The target is a phosphohistidine phosphatase from Lentisphaerota.

Target sequence: MLKLFLLRHAKSSWDDISFIDIERPLGKRGLKDAPNMGKYFIKDHKKPHIIISSPARRARETAELFSDTIEYKLDKIHYDQQIYEASLDELMHLIHKIDDAFEKVMLVGHNPGFTDLANHLTSETHIDNIPTCGLFAVGFDVKSWKKIEPGKGVFLFFDYPKKH

Starting antibody Fv, with the heavy chain (HC) and light chain (LC) each numbered sequentially: VH: EVQLLESGGRLVQPGGSLTLSCAASGFTLSDYGMSWLRQAPGKGLEWVSGIGAYDSLTYYAASVKGRFTISRDNSKNTLYLQMNSLTADDTAVYYCAKNGLKGSTFLEFAYWGQGTLVTVSS VL: DIQMTQSPSTLSASVGDRVNITCRASQSILKYLAWYQQKPGKAPKFLMYKASTLHTGVPSRFSGSGSGTEFTLTISSLQPDDFATYYCQHSIMYPATFGQGTKVEIK

Predicted starting complex, target first:
Amino acid sequence: MLKLFLLRHAKSSWDDISFIDIERPLGKRGLKDAPNMGKYFIKDHKKPHIIISSPARRARETAELFSDTIEYKLDKIHYDQQIYEASLDELMHLIHKIDDAFEKVMLVGHNPGFTDLANHLTSETHIDNIPTCGLFAVGFDVKSWKKIEPGKGVFLFFDYPKKH
Amino acid sequence: EVQLLESGGRLVQPGGSLTLSCAASGFTLSDYGMSWLRQAPGKGLEWVSGIGAYDSLTYYAASVKGRFTISRDNSKNTLYLQMNSLTADDTAVYYCAKNGLKGSTFLEFAYWGQGTLVTVSS
Amino acid sequence: DIQMTQSPSTLSASVGDRVNITCRASQSILKYLAWYQQKPGKAPKFLMYKASTLHTGVPSRFSGSGSGTEFTLTISSLQPDDFATYYCQHSIMYPATFGQGTKVEIK
């Protein structure tokens, strides 16, 4: 079973309005939530085979804190500009191009694309919103990422900071 | 062996400009986060600017934002700091530092150069 | 920005003494604290990271503890090579900030 984990970046800060969007850092809540969500994840799940993150500062900081917590090597995080503010269609294109050597893949990125993707991949689960540092997991009973079809995903779990 | 060698520090007048260089050897510069730090005479350490691994994201302390620009030339394995609108508060020994982990933005300054002195005085 | 406050500013000690240096952050930095040693006229030397993990080649008499906002560097038995200024620094995110330093002097 292929497994896809969608991790929305943790809470960012708006304290310094001089930052352009891609430079906006995590806030205090985000710095706490990212490692905590890593702790909750590794209790019940094995590490992803690959983590692919948006290069936006808030996503990069989320991915590093999460990865450090689950003991995923930081130099193995892949950064892909295509995730930054990606549409549903762009995200579908990206997941179809994932190397089939990786069975468990985590994407770190942004709404609304991540919420749209989660709802698009499942037919029996509808969520209003993936909150910041929310983690949505879906499985597929296929052997290739290029065979992923809308509505064919099996909902695995949905976790987020307020659940704890 | 990781080595960092800063150069370009000199006496400049207030309002002047200066470019510092940091020649790196023993590692690929673009694989690591790099920073400039400074220490005014008799004072503590201050982080000044950083550049992330693999991409062009740059970071600045509030005291230098808008006046200083960090950059790198991967073909020369060299880090730069362009300093403009200098004031007496910028007088310091400037250090180049390398993050310990490849690709990381955690600010663990594992390797430092010897420093280069910048003096801003009339 | 996260402010780092170090104490004491100066500490007088003899060879063989146990030395503790305290570092406090203005907000939680979790475990993401580094320590540096600096001798006059030299660049800082990386001692440890993530509060308690020693850098390669650092003697085992150095240890670190703490998490959240309060951290301690301990030298269990001070040696002549340990007379220096020590800095803490949070490493969690940009911008990095340092404590003011603690000068460890011979008594």

Every structure and outcome here is computed, and none comes from a binding measurement.

## HC G100K/LC M93F

HC G100, in CDR-H3, has no lasting contact with the target, while LC M93, in CDR-L3, rests against target L31. Before we order HC G100K/LC M93F, is it predicted to hurt binding?

No, it is predicted to help, and this variant becomes the running best. LC F93 keeps target L31 and also reaches E61, E64 and L65. HC K100 stays out of contact, and HC T105 stops pressing against target E64. The broad ring plausibly covers more of the helical surface than methionine does, though the credit cannot be divided between the changes.

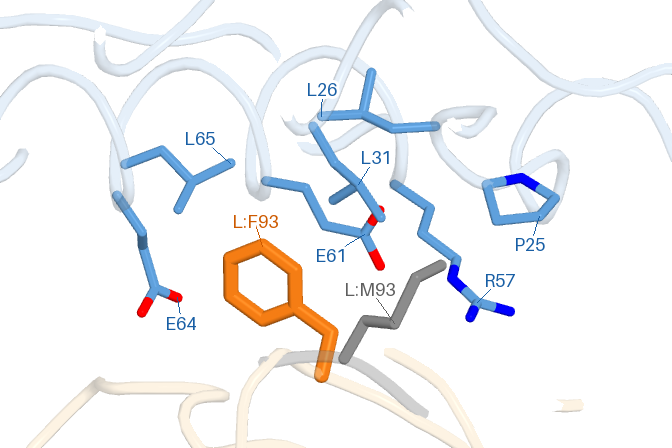
LC M93F near target L31, E61, E64 and L65, with the old side chain gray, the new one orange and target residues blue. The close-ups each come from a single predicted structure, whose polar contacts are dashed; the description keeps to bonds found in a majority of the models.

## LC Y94R

LC Y94 hydrogen-bonds through its backbone to target R57. We need a binder at least as good as the running best, so does LC Y94R clear that bar in the prediction?

No, it falls far short, with no reliable placement on the target. Arginine could offer the same backbone bond, but a positive side chain near target R57 may be repelled, and the tyrosine ring may help shape the loop.

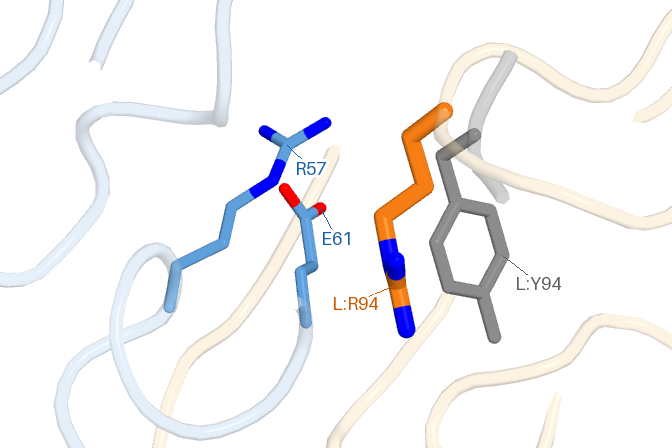
LC Y94R with target R57 and E61.

## HC K102D/LC F93L

HC K102 lies against target D75, and LC F93 covers target L31, E61, E64 and L65. Might HC K102D/LC F93L be expected to bind more poorly?

Yes, much poorer binding is expected, and the complex is too uncertain for its contacts to be read. An aspartate beside target D75 would pair like charges, and leucine offers less surface than phenylalanine. Either could contribute.

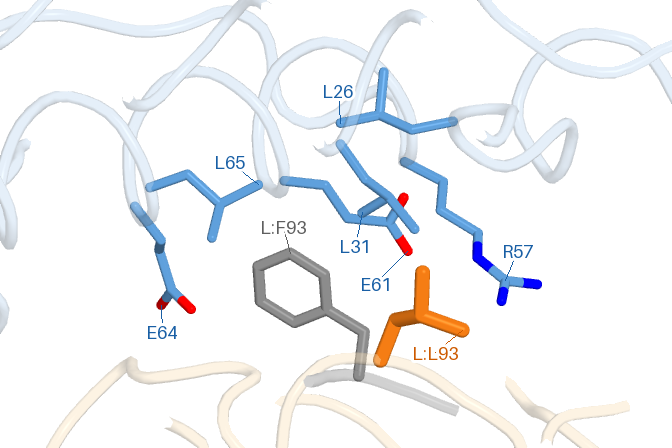
LC F93L with target L31, E61, E64 and L65.

## HC S56D/K102R

HC S56, in CDR-H2, just brushes target R60, and HC K102 sits against target D75. Would HC S56D/K102R set predicted binding back?

Yes, binding suffers in the model. HC D56 finds no stable partner, despite a charge that complements target R60, and HC R102 only grazes target D75. Suitable charges probably achieve little unless the side chains can settle against their partners.

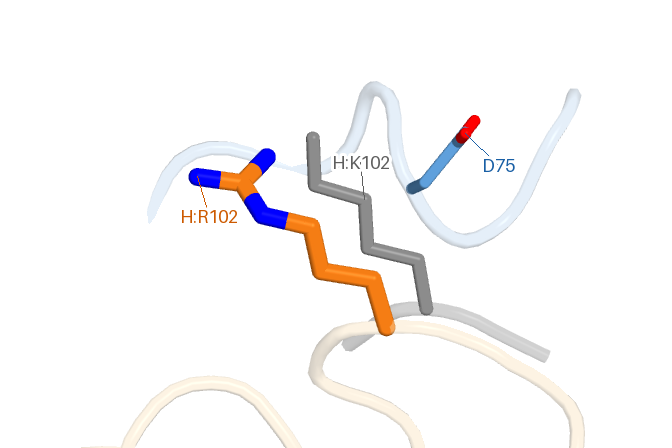
HC K102R with target D75.

## HC F106Y/LC F93Y

HC F106 nestles against target E64, L65 and L74, while LC F93 spans target L31, E61, E64 and L65. HC F106Y/LC F93Y adds a hydroxyl to each ring. Is it predicted to hold its own against the running best?

No, it falls well below, and no dependable bound arrangement emerges. A hydroxyl needs room and a hydrogen-bond partner, which these partly hydrophobic sites may not supply. The pair does not reveal which ring is more sensitive.

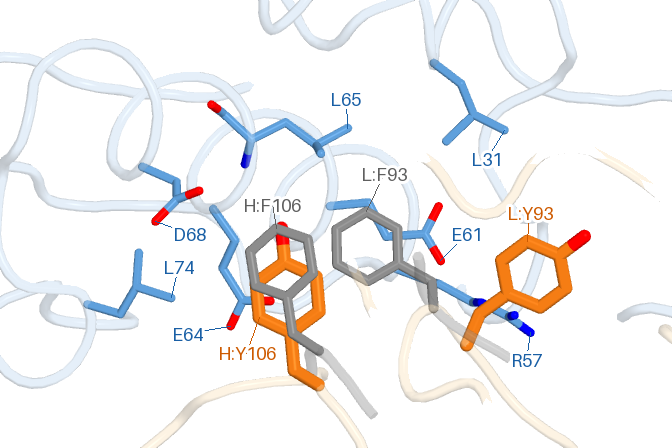
HC F106Y/LC F93Y with target L31, E61, E64, L65, D68 and L74.

## HC L101R

HC L101 makes only glancing contact with target L74. Should we expect weaker binding from HC L101R?

No, it is predicted to bind better, and it joins the running best. HC R101 forms a salt bridge with target D68, while LC K31 loses its own bridge to that residue. The exchange seems worthwhile, perhaps because arginine meets the carboxylate at a better angle and puts a little-used position to work.

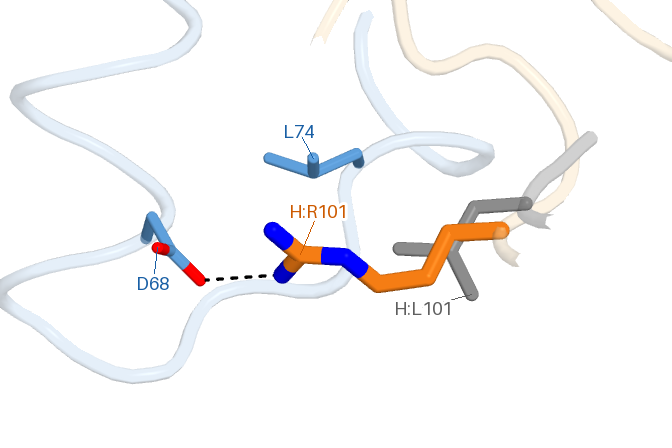
HC L101R with target D68 and L74.

## HC R101K

HC R101 now pairs with target D68, and HC R101K keeps the positive charge. Does the swap harm predicted binding?

Yes, severely. HC K101 has no persistent contact with the target. Charge alone appears insufficient here: the bridge probably depends on arginine's longer reach and its flat guanidinium group, which can donate several hydrogen bonds.

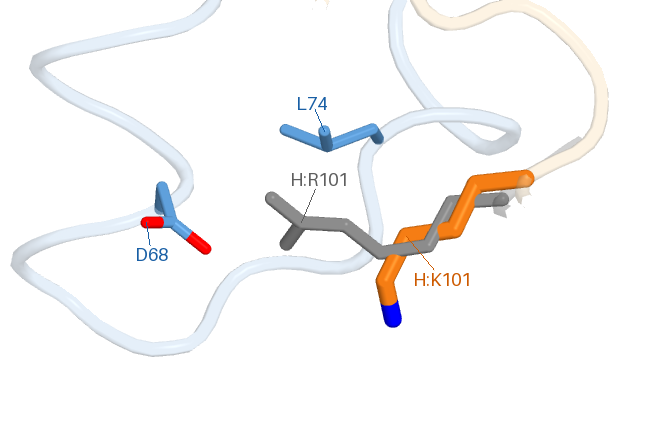
HC R101K with target D68 and L74.

## HC L57Y/K102D

In the running best, HC L57 leans on target E23 and R57, and HC K102 on target D75. Does HC L57Y/K102D at least match it in the model?

No, it falls short. HC Y57 instead meets target I22 and hydrogen-bonds to the backbone of target P55. HC K65 gains a salt bridge with target D16, while HC S104 loses a hydrogen bond to target E64. HC D102 still touches target D75, putting negative charges close together. That repulsion, with the lost contacts, may outweigh the gains.

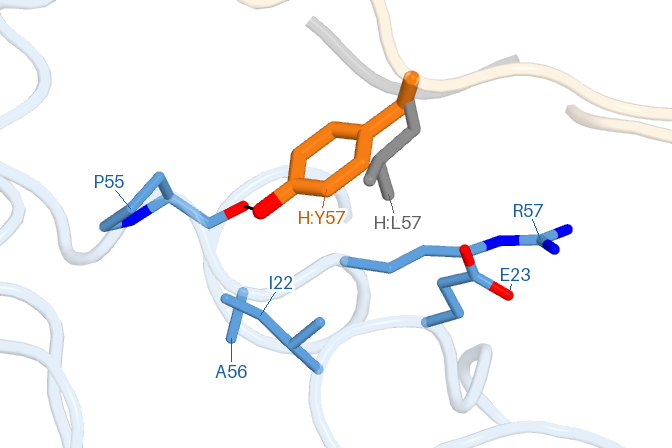
HC L57Y with target I22, E23, P55 and R57.

## HC R101I/T105P

HC R101 bridges to target D68, and HC T105 hydrogen-bonds to target E64 through both backbone and side chain. Might HC R101I/T105P be expected to bind less well?

Yes, a large drop is predicted. HC I101 makes no regular contact, and HC P105 merely rests against target E64. HC S104 also loses its bond to E64, and HC L57 leaves target E23 and R57. Isoleucine has no charge, and proline has neither a backbone NH nor a hydroxyl, so the pair likely strips CDR-H3 of polar anchors.

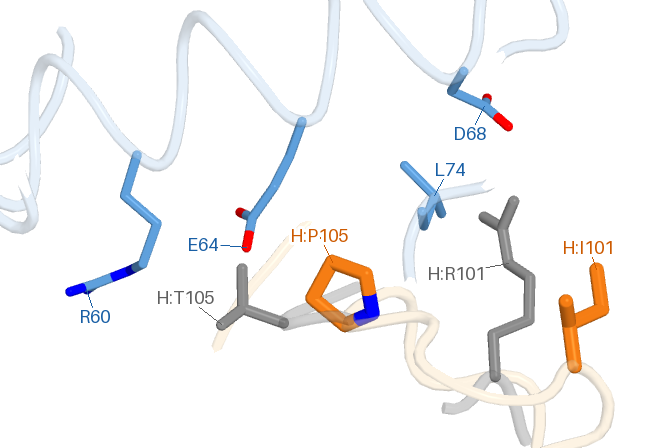
HC R101I/T105P with target R60, E64, D68 and L74.

## HC S56H/LC F93Y

HC S56 skims target R60, and LC F93 lies across target L31, E61, E64 and L65. Before HC S56H/LC F93Y goes on the order sheet, do the predictions say it hurts?

Yes, badly. HC H56 does not engage the target, and LC Y93 retains only target L31. HC D55 gains a salt bridge with target R60, but HC S104 loses its bond to target E64. The ring's shrunken footprint suggests that the hydroxyl fits poorly, although tyrosine is not tested alone.

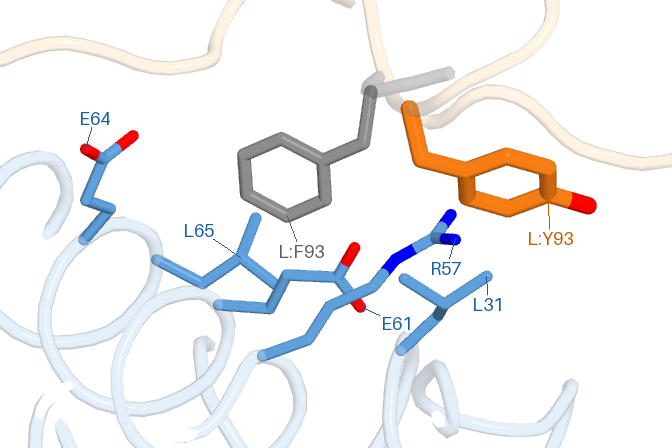
LC F93Y with target L31, E61, E64 and L65.

## HC F106L

HC F106 sits among target E64, L65, D68 and L74. Does HC F106L, still hydrophobic, meet the standard of the running best?

No, its predicted binding is far weaker. HC L106 faces the same residues but scarcely reaches them. This lone change suggests that the site needs the size and flat face of the ring as well as its hydrophobicity.

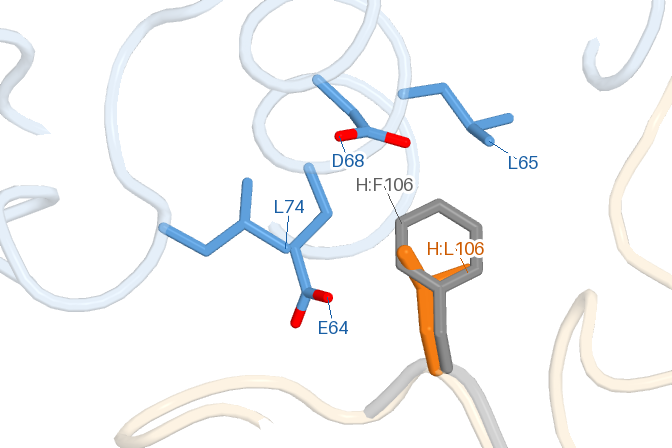
HC F106L with target E64, L65, D68 and L74.

## HC L57V/K102N

HC L57 contacts target E23 and R57, and HC K102 contacts target D75. Is poorer binding to be expected from HC L57V/K102N?

Yes, the prediction is poorer. HC V57 falls out of contact, and HC Y59 comes away from target R57. HC N102 stays against target D75 and adds a backbone-to-backbone hydrogen bond with it. Valine may be too short, and asparagine gives up a positive charge beside an acid. The new bond apparently does not compensate.

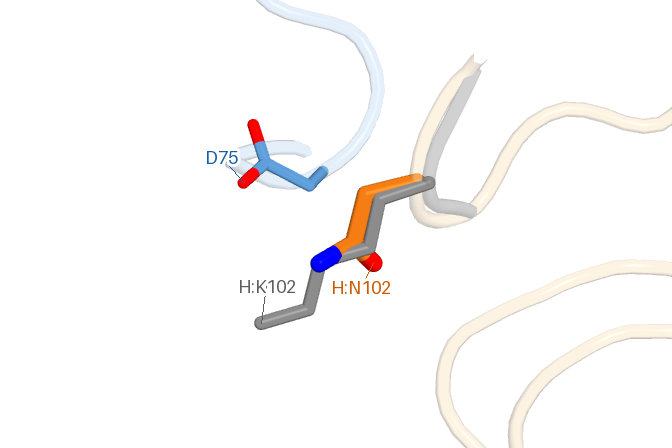
HC K102N with target D75.

## LC F93N

LC F93 touches target L31, E61, E64 and L65. Does the small, polar replacement in LC F93N cost anything in predicted binding?

Yes, the modelled binding suffers. LC N93 holds only target L31, and HC S104 loses its hydrogen bond to target E64. With nothing else changed, this supports the idea that phenylalanine contributes by spanning the patch from L31 to L65.

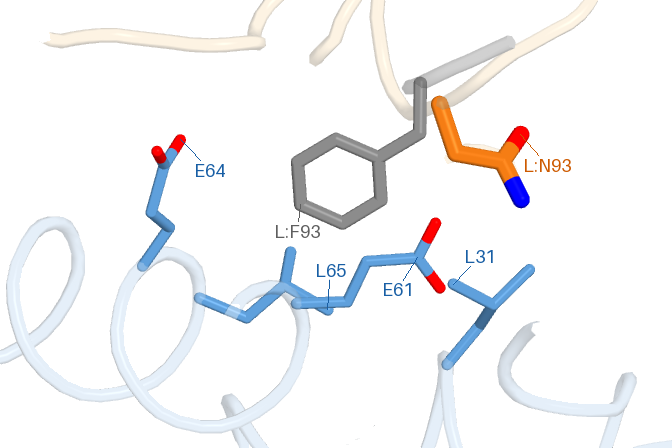
LC F93N with target L31, E61, E64 and L65.

## LC Q27K

LC Q27, in CDR-L1, lies alongside target K28. Is LC Q27K predicted to be at least as good as the running best?

No, it misses that mark. LC K27 no longer keeps contact with the target. Repulsion between the lysines is the likely cause, whereas neutral glutamine can sit there comfortably.

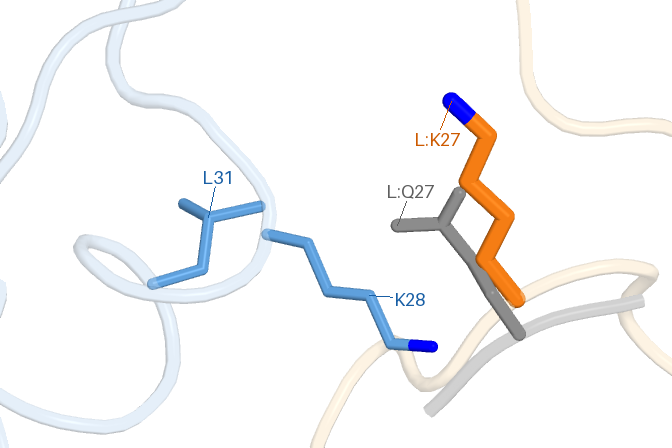
LC Q27K with target K28 and L31.

## HC T105S

HC T105 holds target E64 with backbone and side-chain hydrogen bonds. Might HC T105S, which removes a methyl group, be expected to bind more poorly?

No, it should bind better according to the prediction, and it becomes the running best. HC S105 keeps both kinds of bond, although HC S104 loses its bond to target E64. The contacts do not explain the gain; the smaller side chain may simply fit more easily.

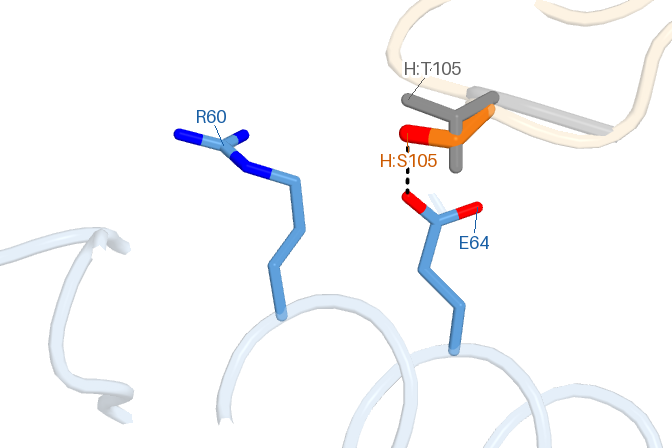
HC T105S with target R60 and E64.

## The resulting design

The best design overall carries HC G100K/L101R/T105S and LC M93F. It is predicted to bind far better than the starting antibody, with a confidently modelled interface.

Final sequence: VH: EVQLLESGGRLVQPGGSLTLSCAASGFTLSDYGMSWLRQAPGKGLEWVSGIGAYDSLTYYAASVKGRFTISRDNSKNTLYLQMNSLTADDTAVYYCAKNKRKGSSFLEFAYWGQGTLVTVSS VL: DIQMTQSPSTLSASVGDRVNITCRASQSILKYLAWYQQKPGKAPKFLMYKASTLHTGVPSRFSGSGSGTEFTLTISSLQPDDFATYYCQHSIFYPATFGQGTKVEIK

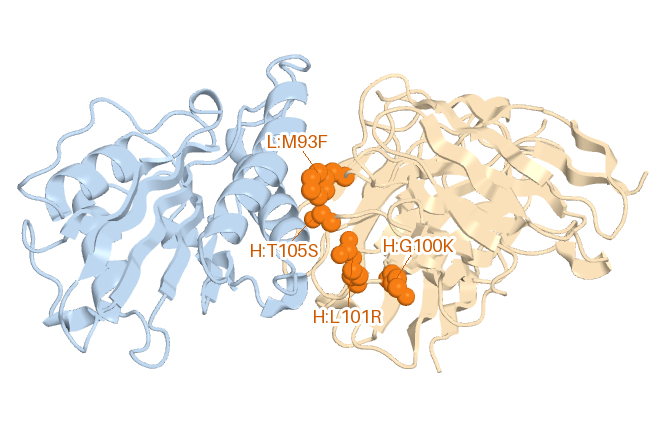
The whole final complex, with the target pale blue, the binder pale orange and side chains that differ from the start as orange spheres.

## What this target wants

The predictions favor a binder centered on the helical surface around target E64, L65 and D68. Phenylalanine is preferred at both HC 106, which reaches toward target L74, and LC 93, which reaches toward target L31. Target D68 favors arginine at HC 101, alongside a salt bridge from LC K50 and a hydrogen bond from LC Y32. Target E64 favors a small hydroxyl side chain and a free backbone NH at HC 105, with serine ahead of threonine.

At the edges, the predictions support keeping HC L57 by target E23, HC K102 by target D75, LC Q27 by target K28 and LC Y94 by target R57, though the evidence for the HC positions comes only from paired changes. They argue against placing like charges together, shrinking either phenylalanine or adding hydroxyls to the pair, and treating lysine as a substitute for arginine at HC 101.